# Designing a minibinder against Csm2

Csm2 is a small, helical bacterial protein from the type III-A CRISPR system. The site considered here is a mostly helical surface where hydrophobic side chains lie among charged ones.

Target sequence: MDIQNQMGNIGSEVGRAIIAKREGNEERFEGALRRALDLFSATTEVLIEQKSPRAREVLRAKDQFLRLFFDGKFESDADNIDRYFYQFALAARSKK

Starting binder, 72 residues: MSIEEAKEILKEFVKEYLPKHGLDPRDFKKTKDIVSKFALENEKGLKYYPLIKDFIEIVLFDLIEEEEEEEQ

Modelled complex:
């Protein structure tokens, strides 16, 4: 399994959710949020079954991502969360 | 209710549910699917009902880590 590609896909949806939230576009926000959570779940299942130490990192990042929208952390944390996931998108592209 | 309070309530529920039903958090996907279905059908009074499945994933992983630390 290509975990780096999955992390890049998560980062794309995380970025879209953050942008949509800033724009006040509820429909795009809900779509990107759902897609990101589905990708998080698929990635997490694989990492836990493989006993990968990255599983904790991904779940903590998922928790922080959810807190942006449901625990009032958007203004303080959105840029940091976006930057964290963007690293995986850059790494995935550099392998091509 | 805060997300932390919601997660603590769900964690206490899961800690009781798993041994009662012979479920192992290390069998992650199966256990997650079973617990999530039950929690959604029976509601735990959580403010964040649409995200219950996602919180259960976090809670189950926490339990796996606790067991690994205790088992050595």

All the structures and binding outcomes below are computed predictions, and none has been measured.

The binder's third helix lies across the middle of the site, meeting target residues that include S41, L59, K62 and L66. Its second helix rests against the target's T44, E45 and I48, while its first helix and a loop cover the target's R67, F70 and D71. Each design is made from, and compared with, the best one so far, called the template.

## The third helix and the loop before it

With F61E, affinity for the target is predicted to fall sharply. The binder's F61, on the third helix, sits against target I48, A55, R56 and L59, a largely nonpolar patch. Glutamate puts a charge where the ring was, and the binder can no longer be placed with confidence. The cost of burying a carboxylate is a likely reason.

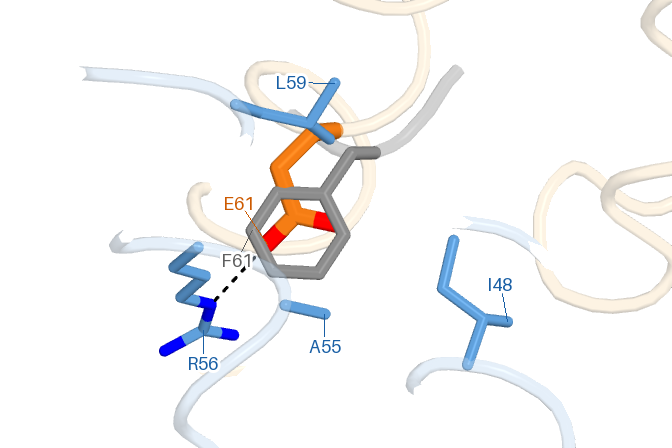
F61E beside target I48, A55, R56 and L59, with the old side chain in gray, the new one in orange and target residues in blue. Each close-up shows one of several predicted models, with close polar atoms joined by dashes; some don't hold up in repeat predictions, and the text doesn't count them.

In this binder, F61R greatly reduces predicted binding, again leaving no reliable model of the complex. Arginine has a long aliphatic stem but ends in a charge. Since both signs of charge fare badly, the patch appears to need a hydrophobic partner.

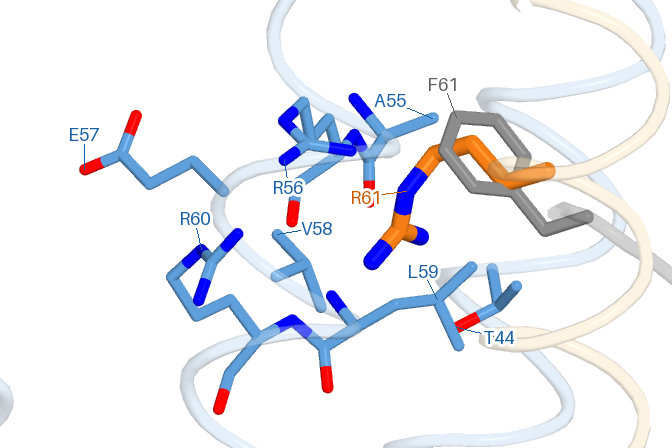
F61R, laid onto the template's pose, with target residues including A55, R56, L59 and R60.

If E65Q is made, binding is expected to be essentially untouched. The binder's E65, one turn further along, lies against target R56 and forms a salt bridge with it, whereas glutamine only grazes it. The binder's D54 also picks up a contact with target L66. The bridge seems dispensable, perhaps because water competes for both charges. The template stays the same.

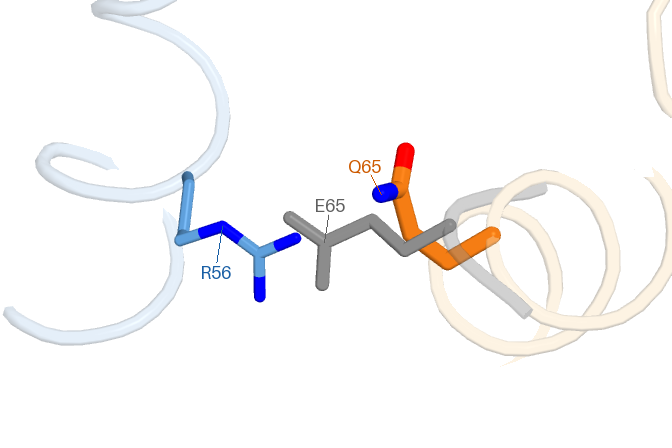
E65Q beside target R56.

The prediction for Y48M is a neutral change. In the binder's loop, Y48 leans on target F70, while methionine finds no lasting partner. That ring contact apparently adds little in this setting, and the mutation is not kept.

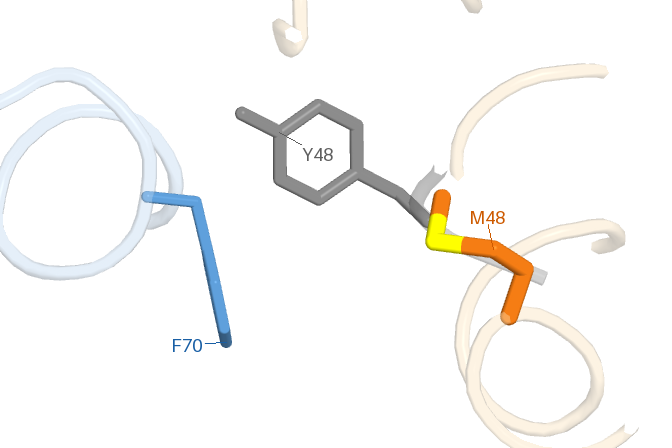
Y48M beside target F70.

With E57A, computed affinity drops steeply. The binder's E57, on the third helix, rests on target S41, hydrogen bonds to it and forms a salt bridge with target K62. Alanine can make neither polar interaction, and the binder's placement becomes uncertain. Those interactions probably outweigh any repulsion between the glutamate and nearby target E45.

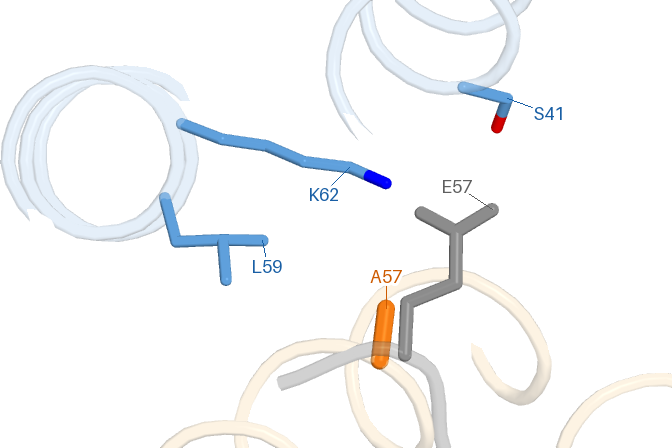
E57A with target S41, L59 and K62.

In this binder, E43F greatly boosts predicted binding. Neither side chain at this loop position holds a contact with the target, so direct contacts do not explain the gain. Elsewhere, the binder's D54 gains a salt bridge to target R34, and its E57 settles against target T44 and L59. The mutation may help seat the third helix indirectly. This design becomes the template.

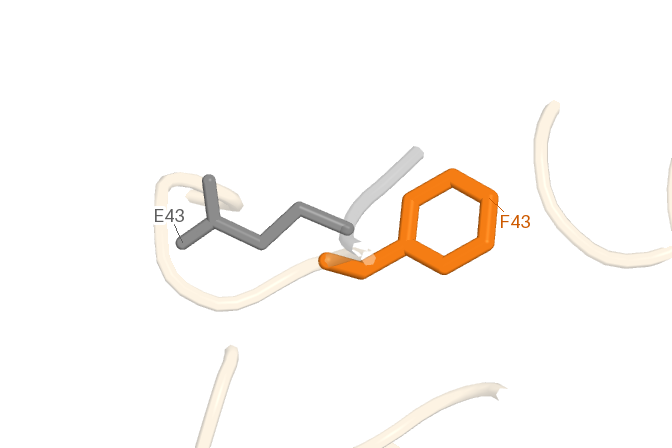
E43F, with no target residue close enough to be drawn.

If D54N is made, binding is expected to be compromised. The binder's D54, on the third helix, forms salt bridges with target R34 and K62. Asparagine is about the same size and still touches target L37 and K62, but both bridges go, as does the contact between binder E57 and target T44. This suggests that the negative charge itself matters.

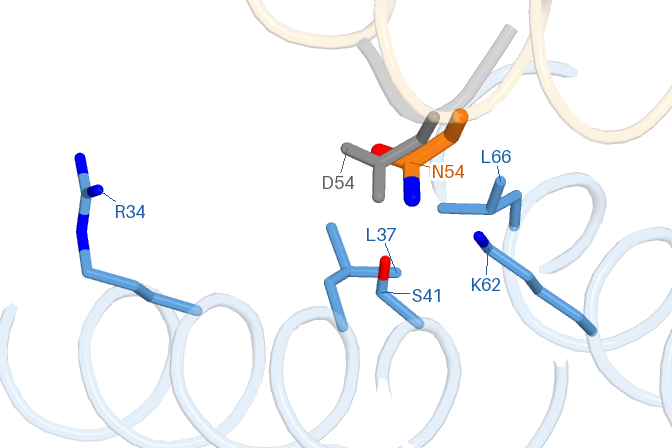
D54N with target residues including R34, L37 and K62.

The prediction for L51F+D54Y+E57H is a far worse binder. At loop position 51, phenylalanine keeps target F70 but trades L66 for L33. Tyrosine at 54 retains only target L37, losing both salt bridges. Histidine at 57 just brushes target L59 and K62, without the glutamate's hydrogen bond or bridge. Binder K29 also leaves target E45. Loss of the two acids fits the earlier results, though the blame cannot be divided among the three mutations.

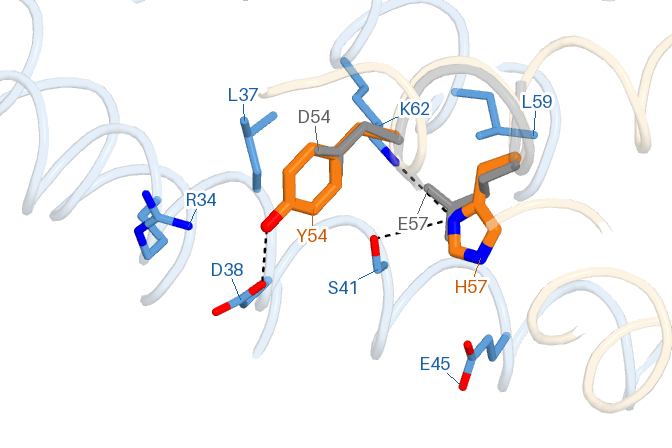
D54Y and E57H with target residues including R34, L37, S41 and K62.

## The second helix

With F28W, affinity is predicted to increase. In the template, the binder's F28 touches target E45 and I48, and tryptophan reaches T44 as well. Target E45 loses its salt bridge to binder K32 but is also relieved of the nearby negative charge of binder E57, which comes off target T44. The larger ring plausibly covers this surface better, although the shifted charges may contribute. F28W joins E43F in the template.

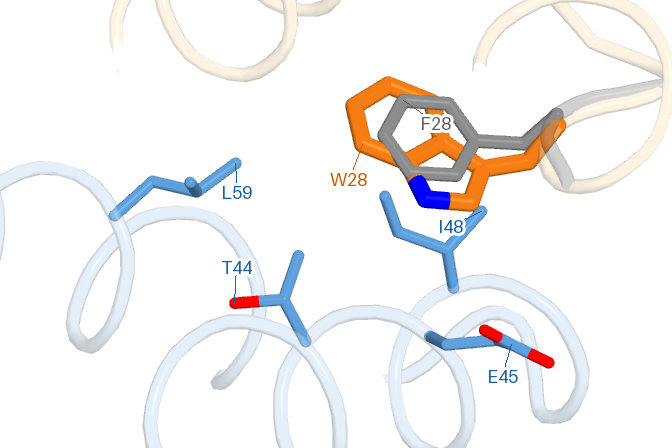
F28W with target T44, E45, I48 and L59.

## Around target F70 and D71

In this binder, Y48L reduces predicted binding. Leucine lies against target F70 just as tyrosine does, and the only other change is that binder E4 is no longer near the like-charged target D63. These contacts do not explain the loss.

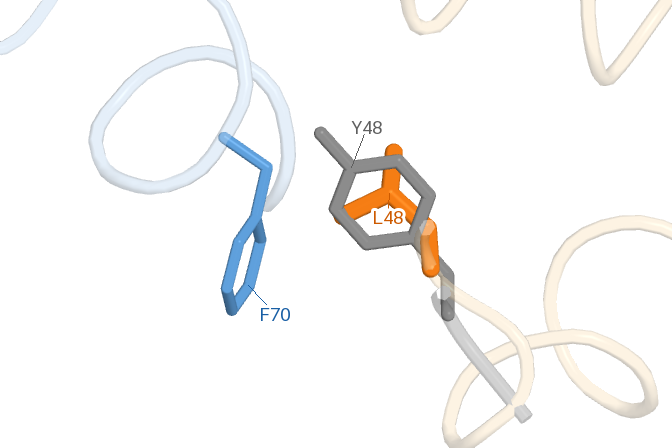
Y48L beside target F70.

If I3V is made, modelled binding weakens. Near the start of the binder's first helix, valine keeps isoleucine's contacts with target F70 and D71, and binder Y48 even gains a hydrogen bond to the backbone of that F70. Binder E4 again moves away from target D63. Valine is one carbon smaller, but the contacts show no clear cause for the decline.

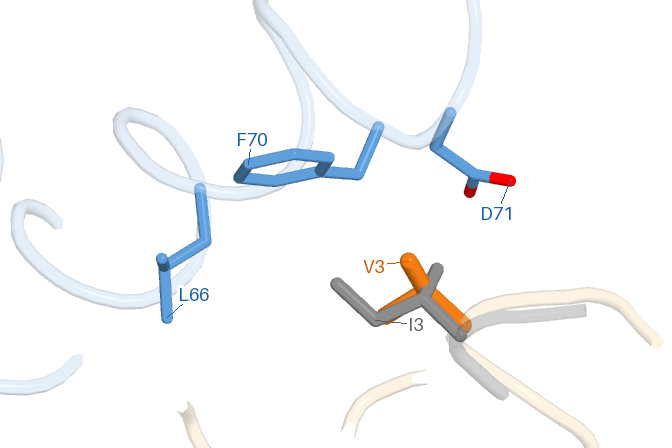
I3V with target L66, F70 and D71.

The prediction for I3V+Y48L+D62E is a better binder. The binder's V3 now touches target L66 and R67 as well as F70 and D71, and its L48 stays on F70. The whole N-terminus engages target D71: binder M1 rests against it, and S2, V3 and E4 make backbone hydrogen bonds to it. This is favorable chemistry, because the first turn of a helix has free backbone NH groups that suit a carboxylate.

On the binder's third helix, D62 has no stable target contact, and its replacement E62 sits near the like-charged target D63, which hardly explains a gain. Binder E4 moves away from that same aspartate. I3V and Y48L each hurt alone, but D62E is not tested alone, so the benefit may come from it or from the combination. All three mutations enter the template.

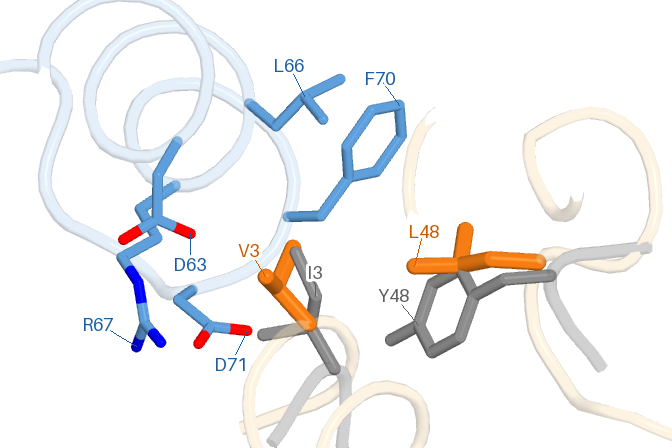
I3V and Y48L with target D63, L66, R67, F70 and D71.

## The hydrophobic face and the residues behind it

With I34L, affinity is expected to decrease. Position 34, on the binder's second helix, has no persistent target contact with either side chain. Even so, binder M1 and S2 let go of target D71, while binder K29 gains a salt bridge to target E45. A differently branched side chain may alter the binder's own packing enough to disturb its N-terminus.

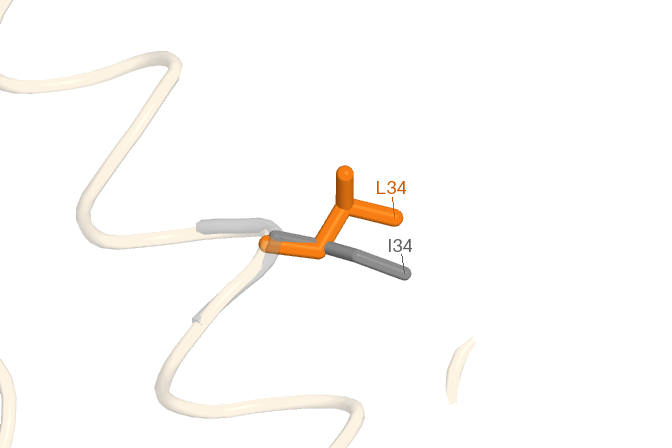
I34L, with no target residue near enough to appear.

In this binder, W28Y+F43L+F61M lowers predicted binding. Tyrosine at 28 keeps target I48 and exchanges E45 for T44, leucine at 43 stays clear of the target, and methionine at 61 keeps target I48, R56 and L59 but loses A55. New salt bridges join binder K32 to target E45 and binder E68 to target R56. However, binder M1 and S2 leave target D71, and binder V3 leaves target F70. Looser packing may outweigh the added bridges, though no one mutation can be singled out.

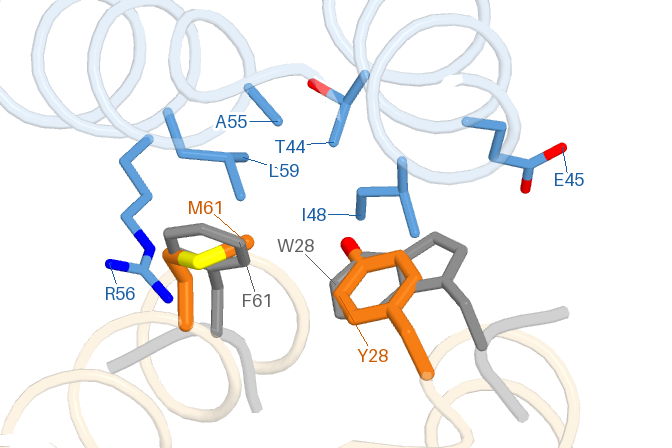
W28Y and F61M with target T44, E45, I48, A55, R56 and L59.

If S36T+L48Y+F61Y is made, binding is predicted to suffer. Position 36, on the second helix, remains off the interface. The restored Y48 touches target F70 and hydrogen bonds to its backbone, and Y61 keeps all of phenylalanine's partners. Binder K53 also gains a salt bridge to target D38. The losses are again at the N-terminus, where M1 and S2 release target D71 and V3 releases target L66. These may account for the result, but which mutation causes them is unresolved.

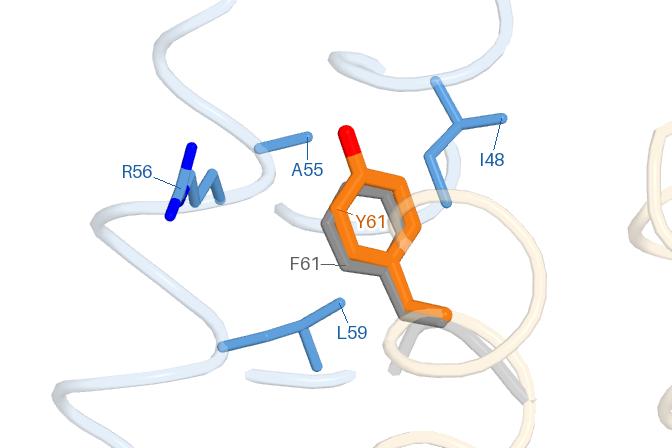
F61Y with target I48, A55, R56 and L59.

The prediction for V3L is a worse binder. Leucine still touches target R67, F70 and D71 but loses L66. The backbone hydrogen bonds from binder positions 2, 3 and 4 to target D71 disappear, along with the M1 contact. In this template, the compact valine probably lets the end of the helix approach more closely.

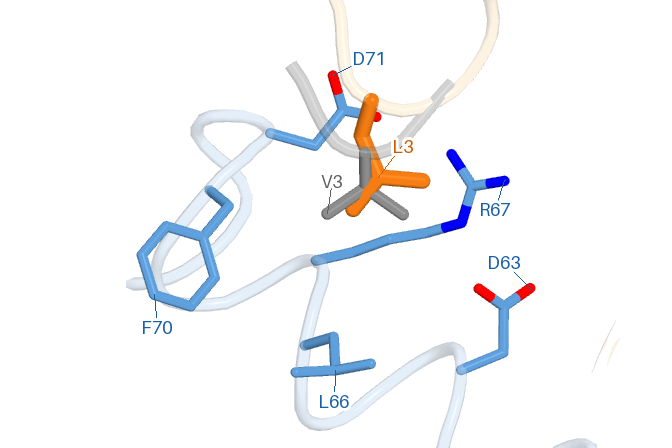
V3L with target residues including L66, R67, F70 and D71.

With I9V, predicted affinity stays about where it is. This position on the binder's first helix makes no sustained target contact before or after, and the interface is unchanged. The small trim appears tolerated, but it is not carried forward.

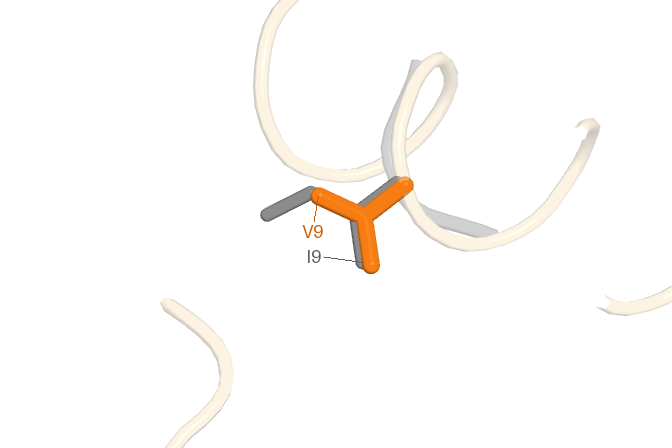
I9V, with no target residue within drawing range.

In this binder, F55D severely reduces predicted binding. The binder's F55, on the third helix, lies against target L66. Aspartate gives up that hydrophobic contact and puts a negative charge near target D63. Binder M1 and S2 also lose target D71, and binder V3 loses target L66. Lost packing and charge repulsion probably act together.

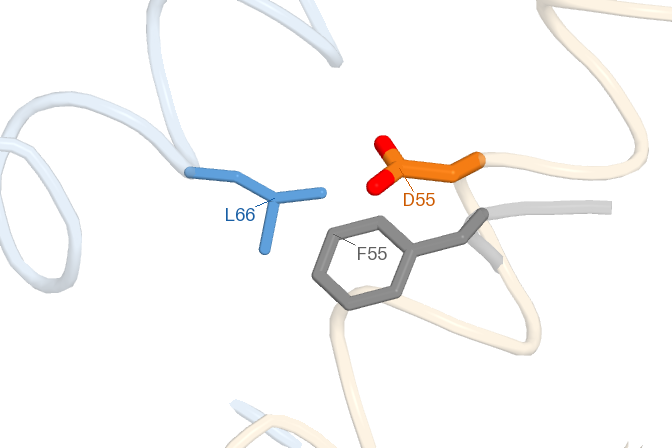
F55D beside target L66.

## The whole interface

The best design overall is the template established by I3V+Y48L+D62E. Relative to the start it carries I3V+F28W+E43F+Y48L+D62E, and it is predicted to bind far better, with a confidently modelled interface.

Final sequence: MSVEEAKEILKEFVKEYLPKHGLDPRDWKKTKDIVSKFALENFKGLKLYPLIKDFIEIVLFELIEEEEEEEQ

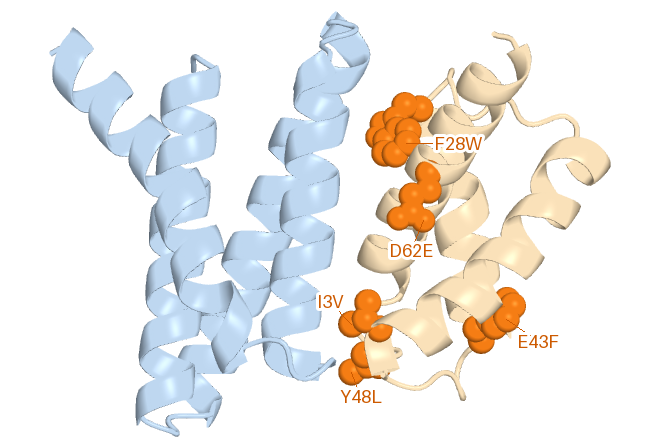
The final complex, with the target in pale blue, the binder in pale orange and the side chains that differ from the start as orange spheres.

The predictions favor a third helix that presents both acids and hydrophobic rings. Binder D54 pairs with target R34 and K62, and binder E57 with target S41 and K62. Binder F55 covers target L66, and binder F61 covers the patch formed by target I48, A55, R56 and L59. The changes to avoid are removing either acid and replacing either ring with a charge. The salt bridge from binder E65 appears to matter much less.

Around that helix, the predictions favor tryptophan at binder position 28, against target E45 and I48, and phenylalanine at 43, whose benefit seems indirect. They also favor an N-terminus that offers its backbone to target D71, an arrangement that loosens in several weaker designs, even ones that gain salt bridges elsewhere. Valine at 3 and leucine at 48 suit that arrangement in company with E62, but each lowers predicted binding when introduced alone, so the three are best kept together.